# Nanobody variants against the bleomycin resistance protein

The target was the bleomycin resistance protein, which protects bacteria by sequestering the antibiotic bleomycin. The binder was a 125-residue nanobody (VHH).

Target sequence: MSTHRNLTDQTIPILPSRSIAQTLAFYRRLGFEGDAHPHDAGYAIVRRGDVELHFFAHPDLDPAACYAGCYLRVGDVDGIYAAMQVAALPQRGIPRIDPVRDKPWGMREFAIVDESGNLLRIGQVTADD

Starting nanobody: AVQLQASGGGFVQPGGSLRLSCAASGFTFSIDLMGWFRQAPGKEREFVSAIFWKRDKPYYADSVKGRFTISRDNSKNTVYLQMNSLRAEDTATYYCAAIEFDDDDDDDDYYRTYWGQGTQVTVSS

Predicted starting complex, target first:
């Protein structure tokens, strides 16, 4: 048995959401688990493995004008990409999933644009194979 | 048009085995990824297994790892899912999916996801 306390400083993205309920449903389809904050229905917390994201309500947000986003560095980008196909997201527009590709800067990555227009880049350092 | 034909479902007792197959046809471009997803009644669809075509690298959901094996036959554009040590919780409709891609377009990569009809797997004593 291993007791682990996370004593390392972390950064957690806090992203805007046009609808907390719709955002929770969207991220659950992508394999996240989470709920609205018990004391603030306008705030949500979701997790997928070691990834944690927060959302705050911004019902007037125009998704096409959204500049928010984050980079998720992951250990298995191909497995996550394959699993997220369950959401059947389009490959253009908002929301969407961009294809996973090797990038010239040493990363293999793809992107999700959620229903509020947030850009999630999800990538893995390319190993010396 | 692209068609995905899934087969091999059926009834099996716990601990038994089944082999699913999915044949793909009608692609204009190359296959990037093929895989299996499942949906039990009253539950959301979930990922089971996938294989990247160029890398020939398989991926598995934690719930099936060690029990299921995905493989492919490039000459037939077909993937197989060998399901061993089946459990009642594996009961679901199993769907095949494929992603078609063409990276010759400098401005826009072509990607399309296609879903097959399901095949029923029922694990019951």
């Amino acid at each position: 048995m291993s007791t682990h306390r996370n004593l390392t400083d972390q950064t957690i993205p806090i992203l805007p959401s046009r609808s907390i309920a719709q955002t929770l449903a969207f991220y659950r389809r992508l394999g996240f688990e989470g709920d609205a904050h018990p004391h603030d229905a306008g705030y949500a917390i979701v997790r997928r493995g070691d990834v944690e994201l927060h959302f705050f309500a911004h019902p007037d947000l125009d998704p096409a004008a959204c500049y928010a986003g984050c980079y998720l560095r992951v250990g298995d980008v191909d497995g996550i990409y394959a699993a997220m196909q369950v959401a059947a997201l389009p490959q253009r527009g908002i929301p969407r999933i961009d294809p996973v590709r090797d990038k010239p800067w040493g990363m293999r990555e793809f992107a999700i644009v959620d229903e509020s227009g947030n850009l999630l880049r999800i990538g893995q350092v390319t190993a010396d194979d | 048009a692209v068609q995905l034909q899934a087969s091999g479902g059926g009834f099996v007792q716990p601990g038994g085995s089944l082999r699913l197959s999915c044949a793909a046809s009608g692609f204009t471009f190359s296959i990037d990824l093929m895989g299996w997803f499942r949906q039990a009644p009253g539950k959301e669809r979930e990922f089971v297994s996938a294989i990247f075509w160029k890398r020939d690298k398989p991926y598995y959901a934690d719930s099936v790892k060690g029990r299921f094996t995905i493989s492919r036959d490039n000459s037939k554009n077909t993937v197989y899912l060998q399901m061993n040590s089946l459990r009642a919780e594996d009961t679901a409709t199993y769907y095949c999916a494929a992603i078609e891609f063409d990276d010759d377009d400098d401005d826009d990569d072509y990607y399309r996801t296609y879903w097959g009809q399901g095949t029923q797997v029922t694990v019951s004593s």

The site centred on a target helix bearing D78, G79, Y81, A82, A83, Q85 and V86. Around it lay loop residues, including D76, Q91, I97, P99 and V100, and the strand arginines R101 and R108. Numbering runs sequentially along each chain and follows no antibody scheme.

Everything said here about binding comes from computed structures and predicted outcomes, not from measurement. Each candidate was made from the best design so far, called the template, and ranked against it.

## 1. Candidate F52I

F52I, in CDR2, left predicted binding essentially unchanged. The phenylalanine had rested against target D78, Y81 and V100, and isoleucine kept D78 and Y81 but lost V100. Meanwhile, binder D32 gained a hydrogen bond to target Y81 and binder L33 settled against the same ring, which may have offset the loss. The starting design remained the template.

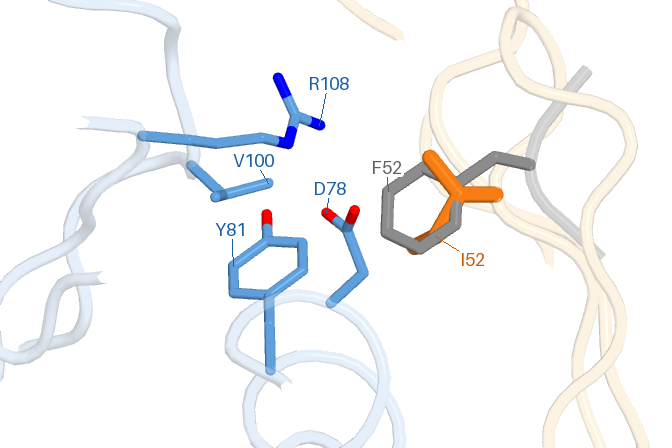
F52I, with the old side chain in gray, the new one in orange, and target D78, Y81, V100 and R108 in blue. Dashes in these pictures mark polar contacts in a single prediction; the description keeps to bonds found in a majority of the models.

## 2. Candidate L33N, D109A

The bottom line on L33N in CDR1 with D109A in CDR3 was far poorer predicted binding. Binder L33 had covered target A82, and binder D109 had formed a salt bridge with target R101. With both replaced, the nanobody could not be placed reliably on the target. Losing either the hydrophobic contact or the charge pair could have been responsible, and neither mutation was kept.

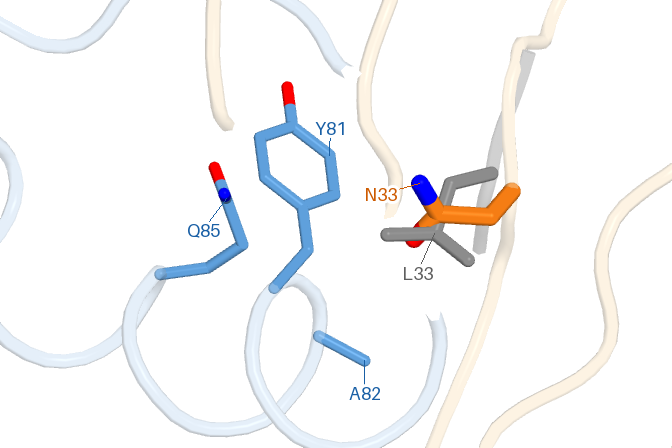
L33N beside target Y81, A82 and Q85.

## 3. Candidate F52Y, Y111W

Carrying F52Y in CDR2 and Y111W in CDR3, the binder formed a stronger predicted interaction than the template did. Y52 stayed against target D78 and Y81, lost V100 and added a hydrogen bond to the D78 backbone. W111 kept the old tyrosine's contacts with target Q91 and P99, and its larger ring also reached I97. Binder R55 stopped packing against target R108.

Both the hydrogen bond and the wider nonpolar coverage plausibly helped, though this candidate could not separate them. It became the template.

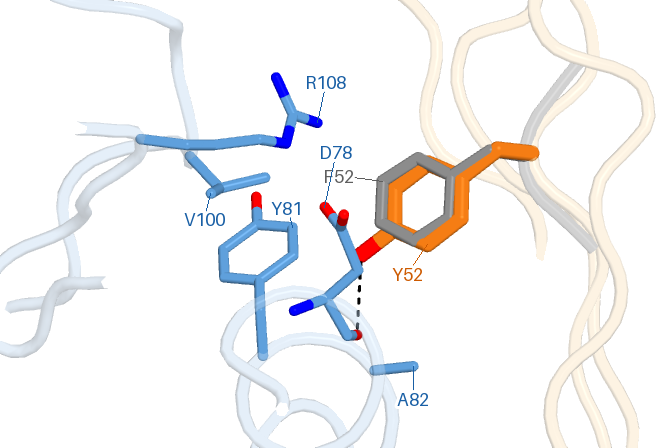
F52Y among target D78, Y81, A82, V100 and R108.

## 4. Candidate D32P, D109E

Under D32P in CDR1 and D109E in CDR3, modelled binding was far worse. In the template, binder D32 had no consistent partner on the target, while binder D109 made a backbone hydrogen bond to target Q91. The candidate gave no dependable binding geometry. Proline may have distorted CDR1, or the longer glutamate may have unsettled CDR3. Both mutations were dropped.

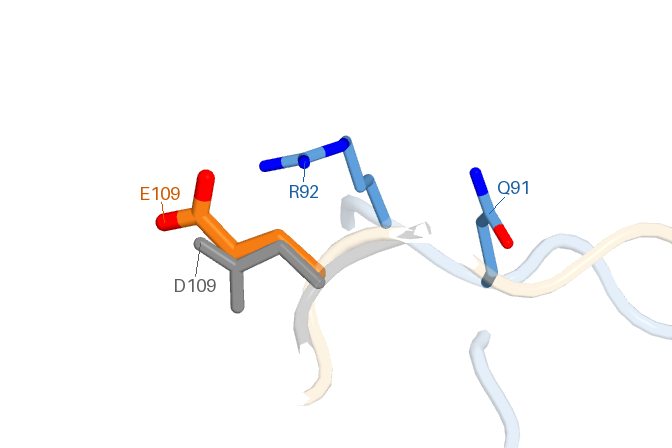
D109E near target Q91 and R92.

## 5. Candidate I99L

With I99L in CDR3, predicted binding deteriorated relative to the template. Isoleucine had sat firmly against target Y81 and Q85, a helical turn apart, whereas leucine only grazed them. The two side chains are the same size but branch at different carbons, so shape probably mattered here. I99 was retained.

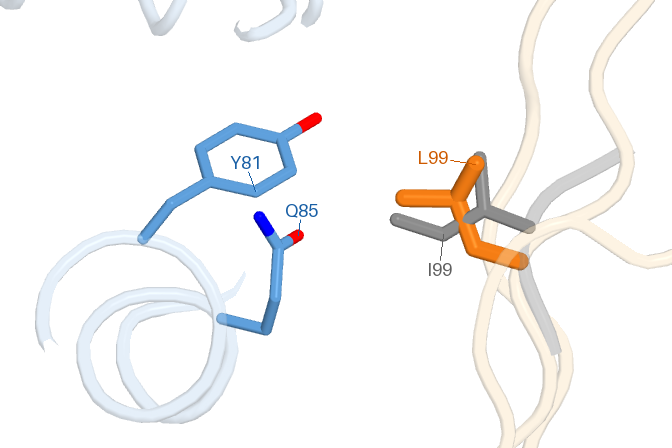
I99L with target Y81 and Q85.

## 6. Candidate R55L

R55L, in CDR2, was predicted to weaken binding. In this template, binder R55 formed a salt bridge with target D78, although it also lay near the positive charge of target R108. Leucine made no lasting contact. Removing the possible repulsion apparently did not make up for exchanging a charge pair for an unpartnered hydrophobic group. The template was unchanged.

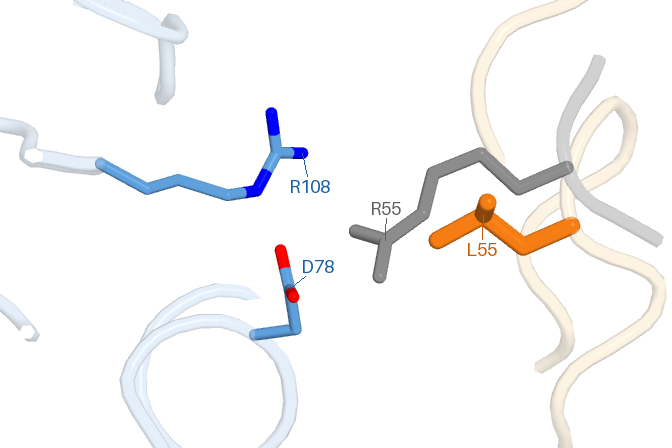
R55L near target D78 and R108.

## 7. Candidate R55I

The result for R55I, at the same CDR2 position, was much poorer computed binding. Isoleucine could not replace the arginine's salt bridge to target D78, and no trustworthy arrangement of the complex emerged. The contacts did not explain why it fared worse than leucine, though a beta-branched residue may have suited the loop's backbone poorly. The mutation was set aside.

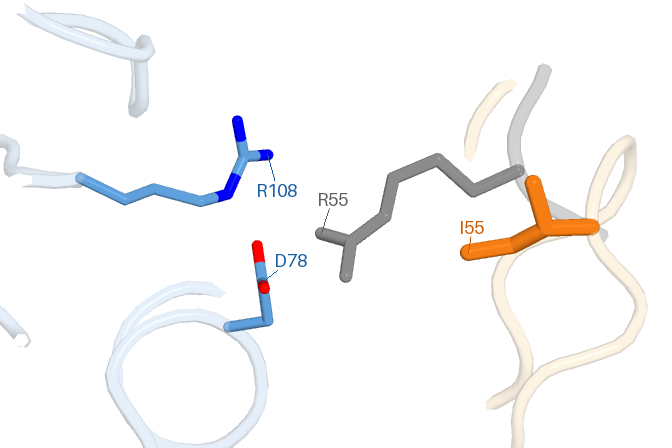
R55I alongside target D78 and R108.

## 8. Candidate R55N, F101E

With R55N in CDR2 and F101E in CDR3, the binder's modelled interaction was stronger than the template's. Binder F101 had only brushed target R101, and the new glutamate formed a salt bridge with that arginine. Binder N55 held no regular contact, giving up both the bridge to target D78 and the proximity of like charges at target R108.

The new charge pair may have driven the gain, and a small polar residue may have suited position 55 better than the hydrophobic ones had. Neither mutation was tested alone, and both entered the template.

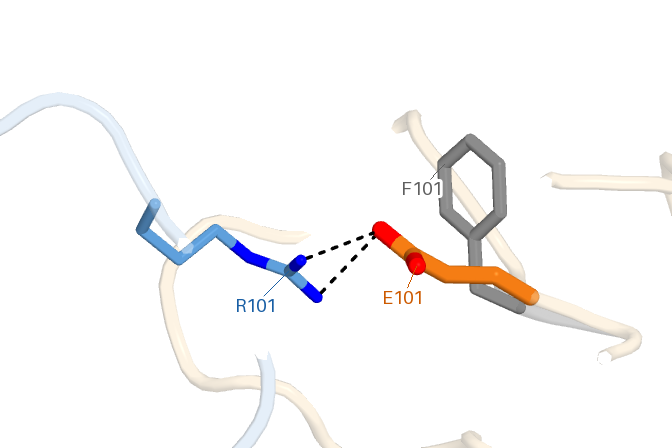
Binder mutation F101E with target R101.

## 9. Candidate I99F

Under I99F in CDR3, predicted binding was worse. The isoleucine's packing against target Y81 and Q85 disappeared, and phenylalanine found no stable contact in its place. As with leucine, hydrophobicity alone seemed insufficient, and the rigid ring probably could not fit where isoleucine had. The template kept I99.

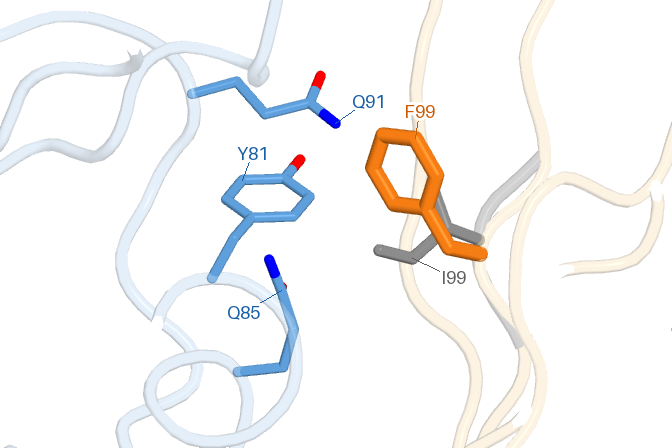
I99F near target Y81, Q85 and Q91.

## 10. Candidate I99L, R112Y

For the CDR3 pair I99L and R112Y, computed binding declined relative to the template. L99 lay against target Y81 but lacked the isoleucine's contact with Q85, and binder W111 lost target I97. Y112 merely skimmed target Q91, as the arginine had. The decline agreed with the earlier result for I99L alone, although an effect of R112Y could not be excluded. Neither was carried forward.

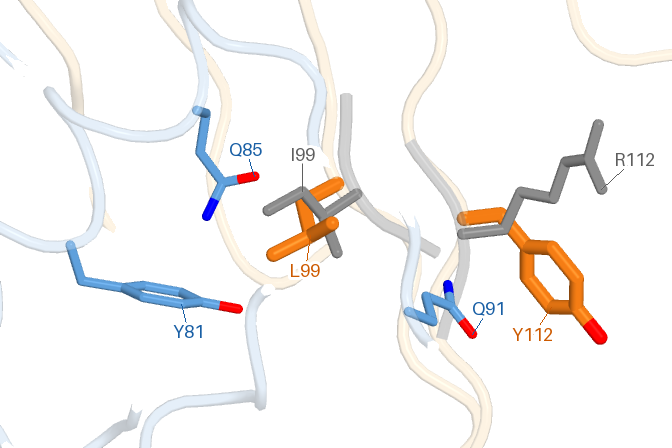
I99L and R112Y with target Y81, Q85 and Q91.

## 11. Candidate D32L

D32L, in CDR1, strengthened predicted binding. Aspartate had made only glancing contact with target Y81, whereas leucine packed against it. A nonpolar side chain probably suited the aromatic ring better than a carboxylate, which is costly to remove from water. The gain came even though binder L33 lost its contact with target A82. This candidate became the template.

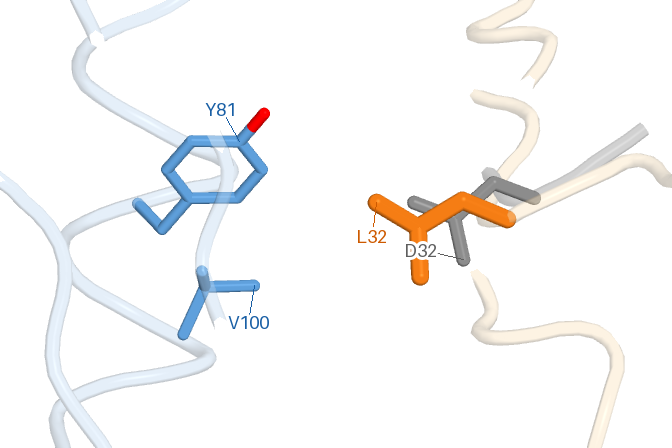
D32L beside target Y81 and V100.

## 12. Candidate Y52W, D109Y

The bottom line on Y52W in CDR2 with D109Y in CDR3 was far poorer modelled binding. Binder Y52 had leaned on target D78 and hydrogen-bonded to its backbone, while binder D109 had lightly touched target P99 and R101. The candidate's placement was too uncertain to read new contacts. Tryptophan lacks the tyrosine hydroxyl and both mutations added bulk, so either could have disrupted the fit. The template stood.

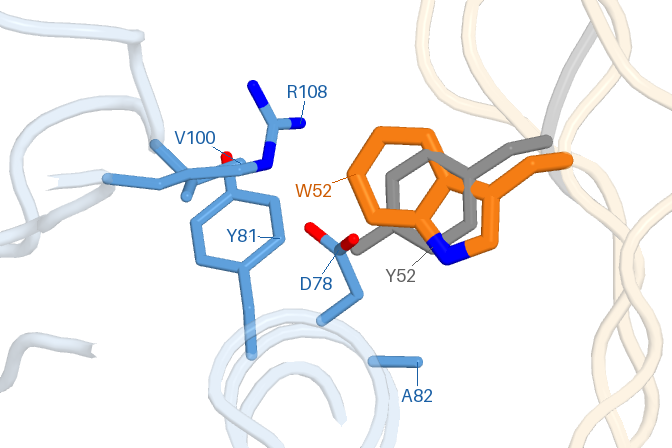
Y52W among target D78, Y81, A82, V100 and R108.

## 13. Candidate L32M

Carrying L32M in CDR1, the binder formed a predicted interaction that roughly matched the template's. Methionine lay against target Y81 as leucine had, and binder L33 regained target A82. Either nonpolar side chain seemed able to cover the ring. With no clear advantage for methionine, L32 stayed.

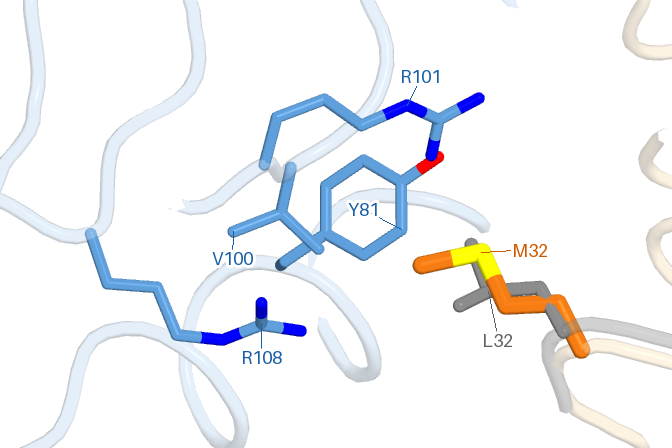
L32M near target Y81, V100, R101 and R108.

## 14. Candidate Y59N, W111S

Under Y59N in CDR2 and W111S in CDR3, computed binding was far worse. Binder Y59 had spread across target D76, D78 and G79, whereas asparagine touched only G79 and hydrogen-bonded to its backbone. Binder S111 kept the backbone hydrogen bond to target Q91 and added hydrogen bonds to target Y81 and Q91, but the tryptophan's packing against Q91, I97 and P99 was gone.

The new polar contacts apparently could not replace the surface buried by the aromatic rings, though each mutation's share was unknown. Both were discarded.

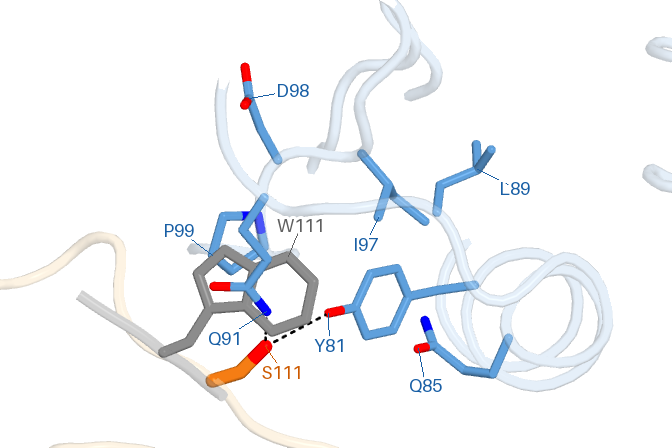
W111S with target Y81, Q91, I97, P99 and their neighbours.

## 15. Candidate Y52R

With Y52R in CDR2, predicted binding deteriorated sharply relative to the template. The tyrosine had supplied packing and a hydrogen bond to the backbone at target D78, and the arginine variant had no reliable docking position. Although arginine can pair with aspartate, it may have been a poor match for the partly nonpolar surroundings and the nearby target R108. The mutation was not kept.

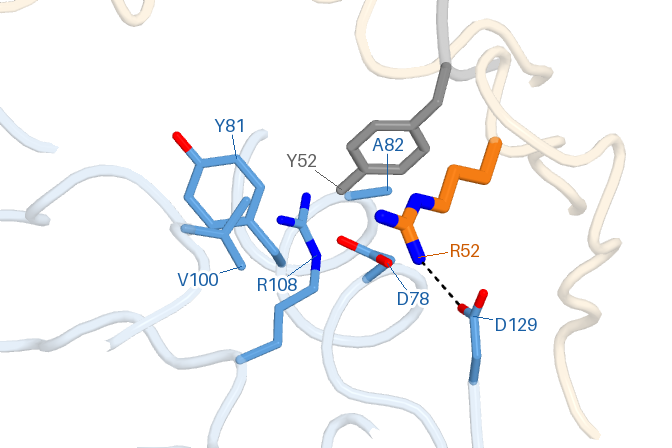
Y52R among target D78, Y81, V100, R108 and D129.

## 16. Candidate Y52F

Y52F, which restored the starting CDR2 residue, weakened modelled binding. Phenylalanine still rested against target D78 but could not hydrogen-bond to its backbone. Because only the hydroxyl was removed, this comparison gave the clearest evidence that the bond contributed in this template. Y52 was retained.

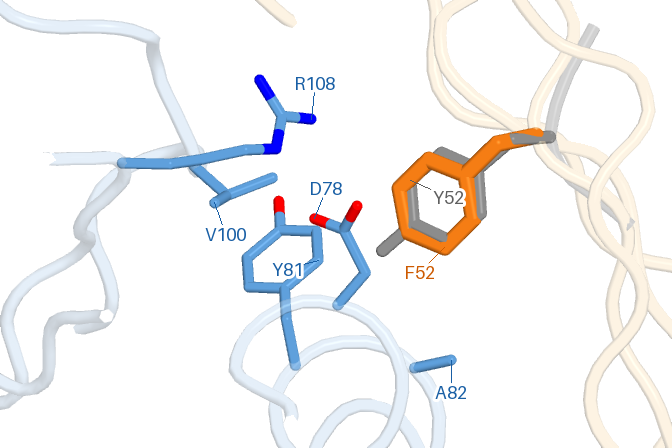
Y52F with target D78, Y81, A82, V100 and R108.

## 17. Candidate Y110N

The result for Y110N, in CDR3, was predicted binding about level with the template's. Tyrosine had made marginal contact with target R101, and asparagine made none that persisted. Its neighbours rearranged: binder D108 took over the salt bridge to target R101 from binder E101, and binder D109 gained packing and a salt bridge with target R92. Binder W111 lost its backbone hydrogen bond to target Q91. These changes seemed to cancel, and the template was kept.

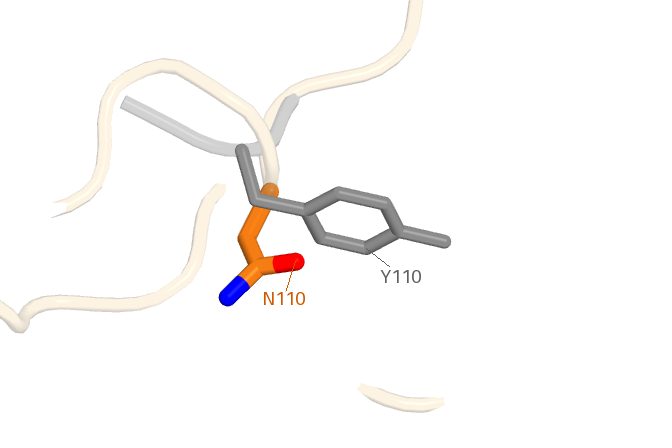
Y110N, with no target residue close enough to be drawn.

## The best design and what the target favors

Candidate 11 ranked best overall, with far better predicted binding than the start and a confidently modelled interface. It carried D32L, F52Y, R55N, F101E and Y111W.

Final nanobody: AVQLQASGGGFVQPGGSLRLSCAASGFTFSILLMGWFRQAPGKEREFVSAIYWKNDKPYYADSVKGRFTISRDNSKNTVYLQMNSLRAEDTATYYCAAIEEDDDDDDDDYWRTYWGQGTQVTVSS

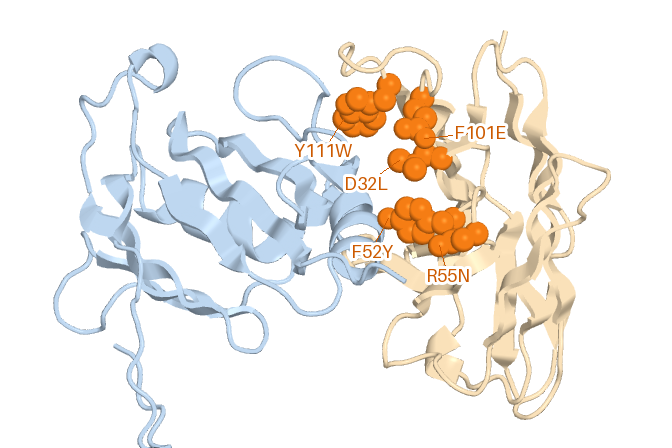
The final complex, with the target in pale blue, the binder in pale orange and the side chains that differ from the start as orange spheres.

The predictions favored close nonpolar coverage of the target helix. Binder L32, L33 and I99 gathered around target Y81. Position 32 accepted leucine or methionine, while position 99 preferred isoleucine, which also packed against target Q85. Binder framework residues F37, R45 and F47 covered target A82, A83, Q85 and V86, but were never varied.

Around that core, the models favored tyrosine at binder position 52, hydrogen-bonded to the backbone of target D78. They also supported binder Y59 across target D76, D78 and G79, binder W111 against target Q91, I97 and P99, and binder E101 opposite target R101, together with a small polar residue at binder position 55. Those preferences came from paired mutations and were less certain.

The predictions argued against leucine or phenylalanine at binder position 99, leucine or isoleucine at 55, arginine at 52, and replacing the rings at 59 and 111 together with small polar groups. Every candidate that changed binder D109 fared far worse, but each carried a second mutation, so that position's own importance remained unresolved.